# Mutating a minibinder against a DapH/DapD/GlmU-related protein

The target was a DapH/DapD/GlmU-related protein from Thomasclavelia ramosa.

Target sequence: MNIFEKLKSGQPVNILEEPEYSSLCQVESARSRQLCWKINMSDPTDAKIQGLMMDLFENRIDSSIRLTPPMQIDYAKQVTIGKNVIINQGLTLTACGGVVIEDNVMIGPEVAIATVNHDLDNLYILLGKTVTIKKNAWIGMRAAIMPGVTIGEGAIVAGGAVVTKDVPAYSIVGGNPAKVIKTLK

Starting binder sequence: SEGWLVAFFKNNVSMDFDEEDLENVEEAVEELVAKGSKDVDVLREEIRKRGPNLSEEQVEFLVTFVALMFGFDKDYTDEELDRLLEYPPKN

Structure prediction before any mutation:
């Protein structure tokens, strides 16, 4: 199991004991951040942005995706995005633990997704937990999604919510910490 | 280019909205958000003004959607929230 797989699996990763952290993870972080920088510094109407987006995601995204810069993605290799996804400006992904965004998801401006924690007794140990946003979910402006959370199919995360636990399918959550406001029966 | 609201509603919400009205509403929402507006009455007034072909049902759906997604100050009824959850994507 390589280090990218370990990070997604939630196995503890001690960065002082993993040679692949320097040789693979830091290389991917540099690549991903540099491409984000190039995209973010481009004129928004420049045709080259689509090519830079394809480079960032290594051609693993569909042409139907609408991703609006600026964005900050530290490990684009660890991100999977489905079809017809709309992502507004200001996205921040700490993606080393993995991010899965399924089809028809809409993400509002300035959303933040975190996928890693540190072990409280040893800060050199990374604990990656994949965030999954299931199909047809809507994520409101400035929502924050914590490591390991699954946003259920058709769920709605209200603007400004801090989501620390899974959101049931066809439910609306809001607040900090987010609580279920409504569930479709 | 086509705005995010039009693109989202064409693929994800089955209610028929006039596309030019949605484009104009998107601009209004972006302006209100940029000013830090949180007032739902201002939001409703702008949606009506910029979307002259919208029915009152469509206006209230957009008000509910935008207020929830962008953090406007609004009290929600169960019916309003059900309406958001009951509109399946068109795919």
């Amino acid at each position: 199991m390589n280090i990218f797989e370990k990070l997604k699996s939630g196995q503890p990763v001690n960065i002082l004991e993993e040679p692949e952290y320097s040789s693979l993870c830091q290389v991917e972080s540099a690549r991903s951040r540099q491409l984000c920088w190039k995209i973010n510094m481009s004129d928004p109407t420049d045709a080259k942005i689509q090519g830079l987006m394809m480079d960032l995601f290594e051609n693993r995204i569909d042409s139907s995706i609408r991703l609006t810069p600026p964005m900050q993605i530290d490990y684009a290799k660890q991100v999977t995005i489905g079809k017809n996804v709309i992502i507004n400006q200001g996205l921040t992904l700490t993606a080393c633990g993995g991010v899965v965004i399924e089809d028809n998801v809409m993400i509002g401006p300035e959303v933040a997704i975190a996928t890693v924690n540190h072990d409280l007794d040893n800060l050199y140990i990374l604990l990656g937990k994949t965030v999954t946003i299931k199909k047809n979910a809507w994520i409101g402006m400035r929502a924050a999604i914590m490591p390991g959370v699954t946003i259920g199919e058709g769920a709605i995360v209200a603007g400004g919510a801090v989501v620390t636990k899974d959101v049931p399918a066809y439910s609306i959550v809001g607040g900090n910490p987010a609580k279920v406001i409504k569930t479709l029966k | 280019s086509e705005g995010w609201l039009v693109a989202f509603f064409k693929n994800n919400v089955s209610m028929d909205f006039d596309e030019e009205d949605l484009e104009n509403v998107e601009e209004a929402v972006e302006e209100l958000v940029a000013k830090g507006s949180k007032d739902v009455d201002v939001l409703r007034e702008e949606i009506r003004k910029r979307g002259p072909n919208l029915s009152e049902e469509q206006v209230e759906f957009l008000v509910t959607f935008v207020a929830l997604m962008f953090g406007f100050d609004k009290d929600y009824t169960d019916e309003e929230l059900d309406r958001l959850l009951e509109y399946p994507p068109k795919n």

All structures and binding effects described here were predicted by computation, not measured in a laboratory.

## P88Q

With P88Q, computed binding went up. The binder's Pro88, in a loop near the C-terminus, had made no steady contact. Gln88 hydrogen-bonded to the target's Trp138 and to the backbone of Asn136 and Gly154, while resting against Trp138, Gly154, Ile156 and Tyr170. A glutamine amide can both donate and accept hydrogen bonds, which probably let it anchor the loop. This candidate became the parent.

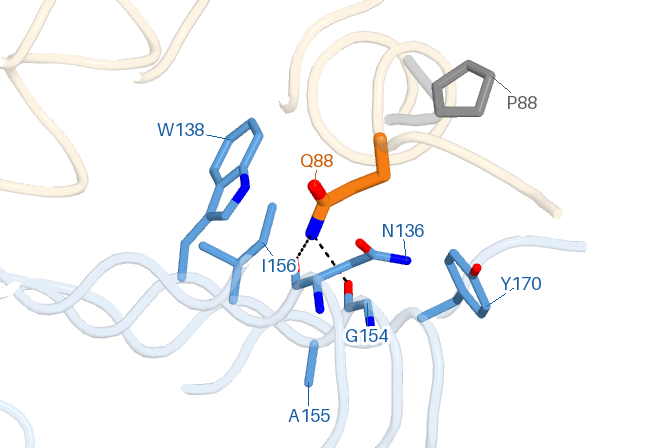
P88Q beside target Asn136, Trp138, Gly154, Ile156 and Tyr170, with the old side chain gray, the new one orange and target residues blue. The close-ups each come from a single predicted structure, whose polar contacts are dashed; the text follows the consensus of the predictions, so the two can differ.

## F70H and L81K

Computed binding fell sharply when F70H was combined with L81K. In the parent, Phe70 in helix 4 lay against the target's Pro109 and Met141, and Leu81 in helix 5 against its Ile172 and Lys182. The candidate could not be placed reliably on the target, so its contacts were unknown. Both mutations made hydrophobic contact residues more polar, and Lys81 may also have been repelled by Lys182. Neither was kept.

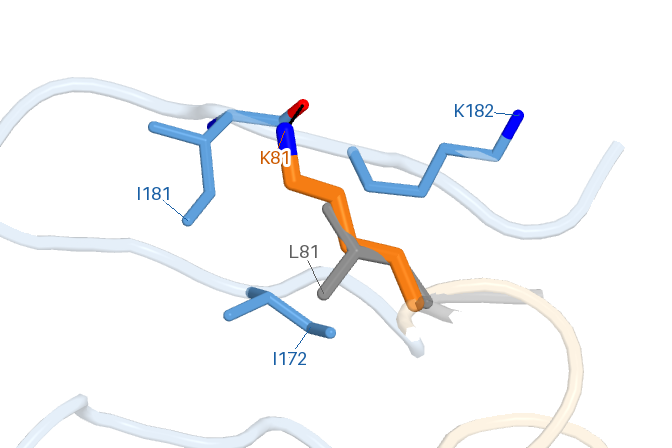
L81K near target Ile172, Ile181 and Lys182.

## D82N and L85Y

Pairing D82N with L85Y, both in helix 5, lowered computed binding. Neutral Asn82 gave up the salt bridge that Asp82 had formed with the target's Lys182. Leu85 had nestled among target residues including Ile156, Tyr170, Ser171, Ile172 and Leu184, whereas Tyr85 met only Tyr170, Leu184 and Lys185. The binder's Gln88 also lost its hydrogen bonds to Asn136 and Trp138. The missing charge, a hydroxyl ill suited to a nonpolar patch, or both could have been responsible. The parent was retained.

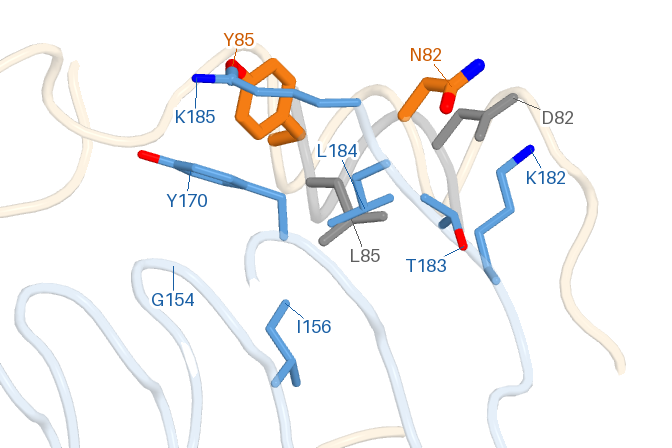
L85Y and D82N with target Ile156, Tyr170, Lys182, Leu184 and Lys185.

## Q88Y and K90V

The candidate carrying Q88Y and K90V showed a large drop in computed binding. Tyr88 still hydrogen-bonded to the target's Asn136 backbone and touched Trp138 and Ile156, but lacked glutamine's bonds to Gly154 and Trp138. Further along the binder loop, Val90 lost the contact Lys90 had made with the target's Tyr170. The loop seemed less well anchored, although the two effects could not be separated. Both mutations were discarded.

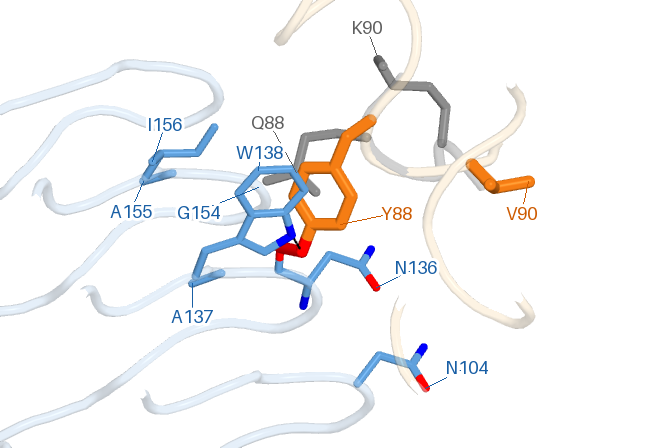
Q88Y and K90V with target Asn136, Trp138, Gly154 and Ile156.

## N53H

N53H left computed binding essentially unchanged. Neither asparagine nor histidine at this binder loop position made steady contact with the target, so the imidazole ring had no evident partner. The parent kept Asn53.

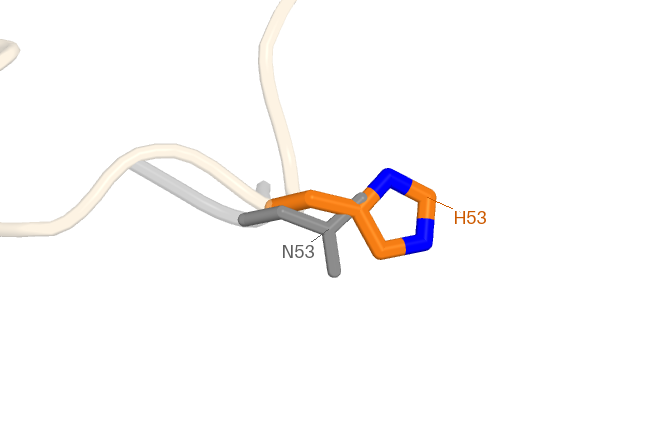
N53H, with no target residue close enough to be drawn.

## E23A

Computed binding held steady with E23A. Glu23, in the binder's helix 2, had no lasting contact with the target, and neither did Ala23. The negative charge apparently contributed little to the interface. The mutation was not carried forward.

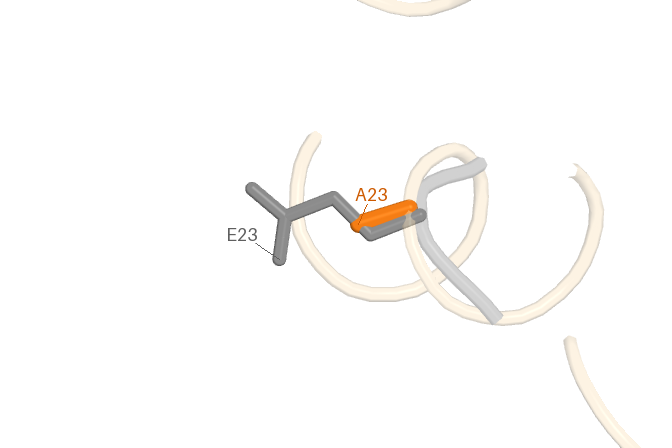
E23A, with no target residue near enough to be shown.

## A7I

A7I made no appreciable difference to computed binding. Ala7, in the binder's helix 1, touched the target's Arg66, and the larger Ile7 reached Ile86 as well. The contacts did not explain why this extra hydrophobic packing brought no gain. Ala7 stayed.

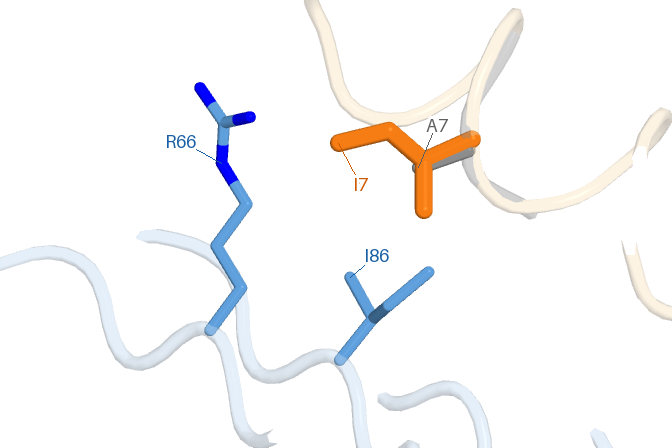
A7I next to target Arg66 and Ile86.

## L68I and L85P

L68I together with L85P sent computed binding far down. In helix 4, Ile68 kept leucine's contact with the target's Ala158 and the backbone hydrogen bond to Gly159, but no longer reached Ile172. Of the broad target patch that Leu85 had covered, Pro85 touched only Leu184. Proline is short and lacks a backbone NH, so it may also have distorted helix 5, which would fit the binder's Gln88 losing its bonds to Asn136 and Trp138. Neither mutation was tested alone, and the parent stood.

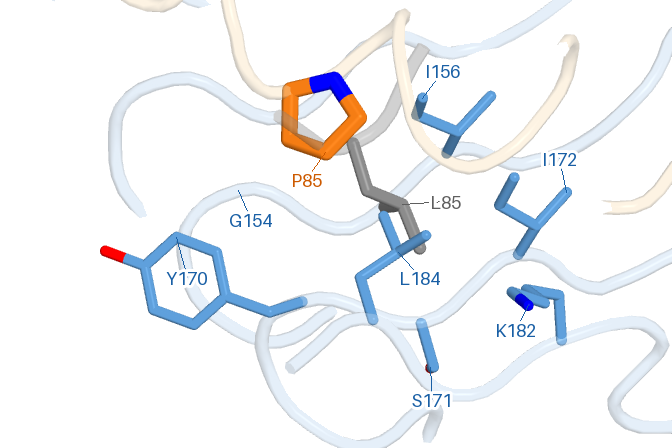
L85P with target Ile156, Tyr170, Ser171, Ile172 and Leu184.

## Q88L and P89T

A steep fall in computed binding followed Q88L and P89T. Leu88 lay against the target's Trp138 and Ile156, but its hydrocarbon side chain could not reproduce glutamine's hydrogen bonds. The binder's Pro89 had touched the target's Asn136 and made a backbone hydrogen bond to Tyr170, while Thr89 merely rested on Tyr170. Nonpolar contact seemed a poor substitute for the loop's polar attachments, and the candidate was dropped.

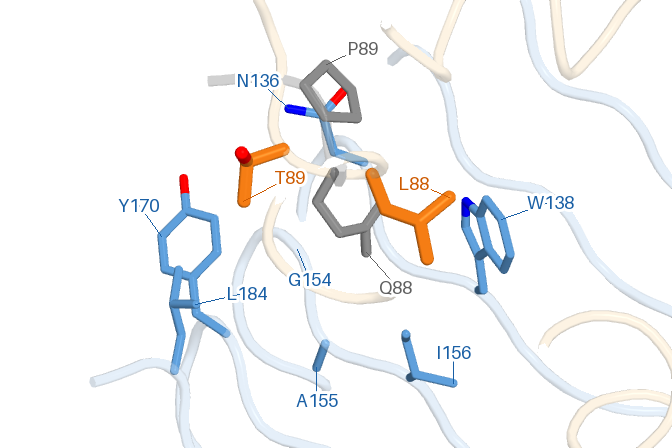
Q88L and P89T with target Asn136, Trp138, Gly154, Ile156 and Tyr170.

## Q88F

On its own, Q88F reduced computed binding greatly. Phe88 retained contact with the target's Trp138 and Ile156 but formed no hydrogen bonds. Elsewhere, the binder's Val13 lost the target's Trp138, Met69 lost Ile139, and Leu85 lost Ile156. This single mutation showed that replacing Gln88 was enough to cause a large predicted loss, probably because the site needed the amide and accommodated a bulky ring poorly. Gln88 was retained.

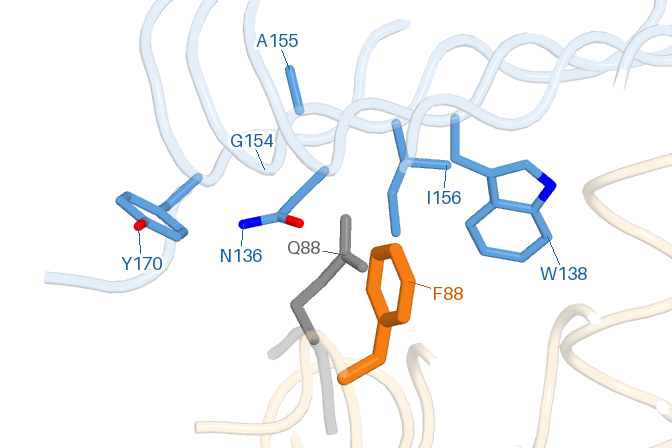
Q88F among target Asn136, Trp138, Gly154, Ile156 and Tyr170.

## N12L and Q88E

Computed binding went down with N12L and Q88E. Asn12, in the binder's helix 1, had only grazed the target's Asn104, Asn136 and Trp138, and Leu12 made no steady contact. Glu88 lost all of glutamine's steady contacts despite its similar shape. A carboxylate cannot donate hydrogen bonds to backbone carbonyls, making Q88E the likelier cause, though it was not isolated. The parent remained as it was.

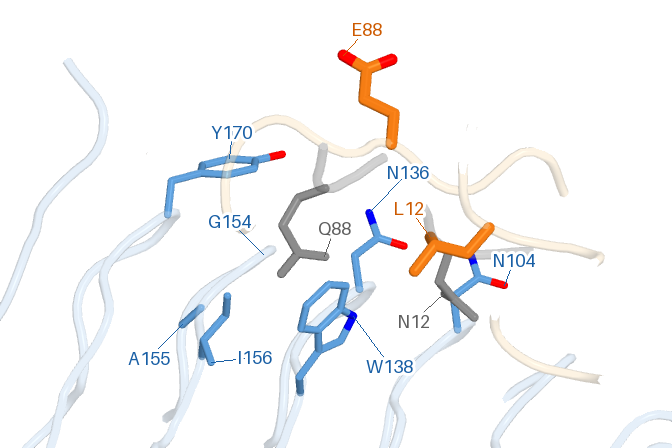
Q88E and N12L with target Asn104, Asn136, Trp138 and Gly154.

## F70Y and L81V

Combining F70Y with L81V cut computed binding severely. Tyr70 still met the target's Pro109 and Met141, and Val81 still met Ile172 and Lys182, so their contacts did not explain the size of the loss. Elsewhere, the binder's Glu2 lost its backbone hydrogen bond to the target's Arg66. The added hydroxyl may have been unwelcome on a nonpolar surface, or valine, which is shorter and less suited to helices, may have fitted loosely. Both were left behind.

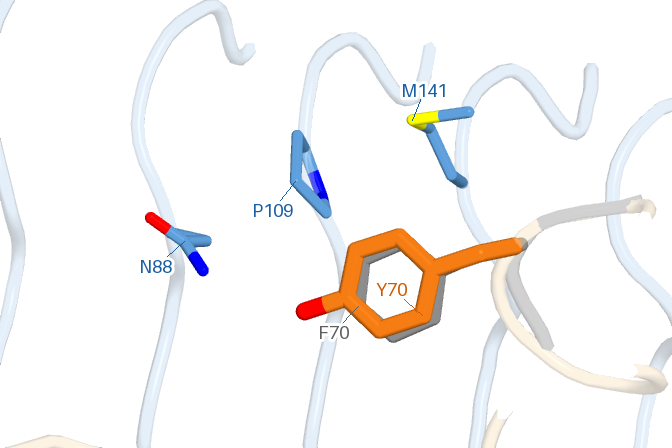
F70Y near target Asn88, Pro109 and Met141.

## V33I

With V33I, computed binding stayed about level. Val33, in the binder's helix 2, had rested on the target's Met141, while Ile33 only brushed it. That looser contact seemed to matter little. The parent kept valine.

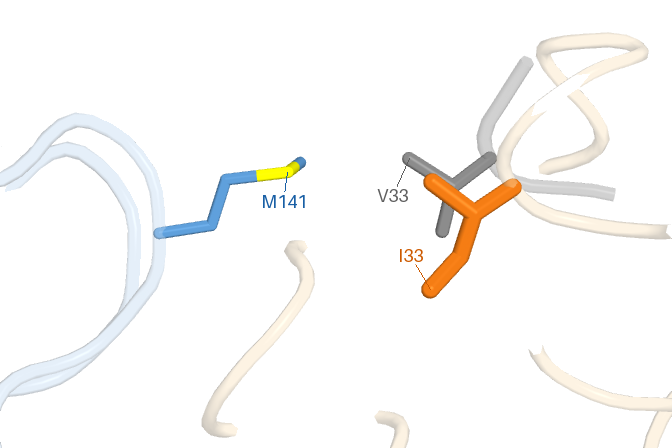
V33I beside target Met141.

## L85F and P89K

L85F and P89K together raised computed binding. Like leucine, Phe85 contacted the target's Ile156, Tyr170, Ser171, Ile172 and Leu184, though it no longer touched Lys182 or Thr183. Its ring may have filled this largely hydrophobic patch better, without the hydroxyl of the earlier Tyr85.

Lys89 only grazed the target's Asn136 and lacked proline's backbone bond to Tyr170, but the binder's Asn91 gained a backbone hydrogen bond to Asn136. Gln88 lost its bond to Trp138 and its contact with Tyr170 while keeping its bonds to the target backbone. The gain could not be assigned to either mutation alone, and this candidate became the parent.

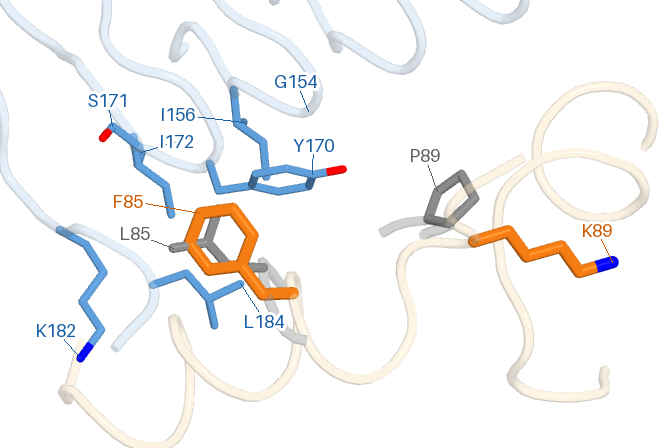
L85F and P89K with target Ile156, Tyr170, Ser171, Ile172 and Leu184.

## V33L

V33L had little effect on computed binding relative to the new parent. The binder's Leu33 lay against the target's Met141 just as valine had, suggesting that this position tolerated aliphatic side chains of somewhat different shapes. It was not adopted.

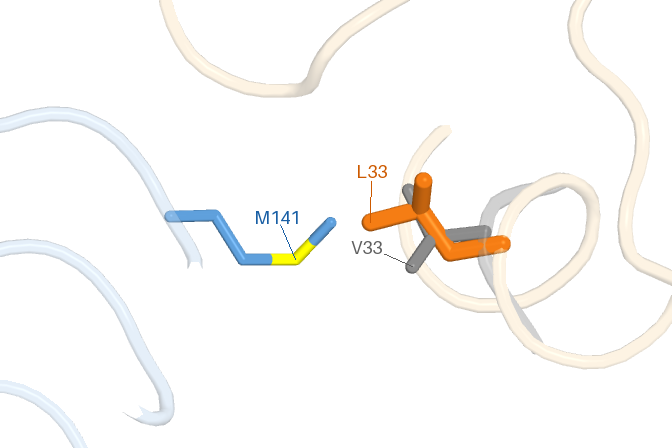
V33L beside target Met141.

## The final design

The best design carried L85F, P88Q and P89K. Its computed binding was far above that of the starting binder, and its interface was predicted with confidence.

Final binder sequence: SEGWLVAFFKNNVSMDFDEEDLENVEEAVEELVAKGSKDVDVLREEIRKRGPNLSEEQVEFLVTFVALMFGFDKDYTDEELDRLFEYQKKN

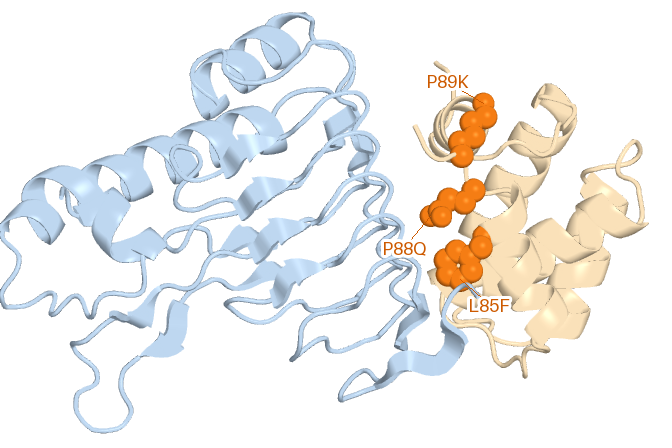
The whole final complex, with the target pale blue, the binder pale orange and side chains that differ from the start shown as orange spheres.

## What the target wants from a binder

The predictions most clearly favored glutamine at binder position 88, hydrogen-bonding to the backbone of the target's Asn136 and Gly154. Proline and the aromatic, aliphatic and acidic replacements all fared worse. At binder position 85, they favored a sizeable nonpolar side chain against the target's Ile156, Tyr170, Ile172 and Leu184. Phenylalanine with Lys89 did best, while candidates containing Tyr85 or Pro85 lost ground.

The modelled interface also rested on the binder's Phe8, Val13, Phe65 and Met69 around the target's Trp138, and on backbone hydrogen bonds from binder Leu68 and Met69 to target Gly159 and Met141. The binder's acidic Asp78 and Asp82 paired with the target's Lys182.

With the caution that these were changed only in pairs, the predictions favored keeping the binder's Leu68, Phe70, Leu81, Asp82 and Lys90. That meant avoiding added polarity or β-branching at the hydrophobic positions and preserving the negative charge near Lys182. The mutations tried at binder positions 7, 23, 33 and 53 offered no clear predicted gain.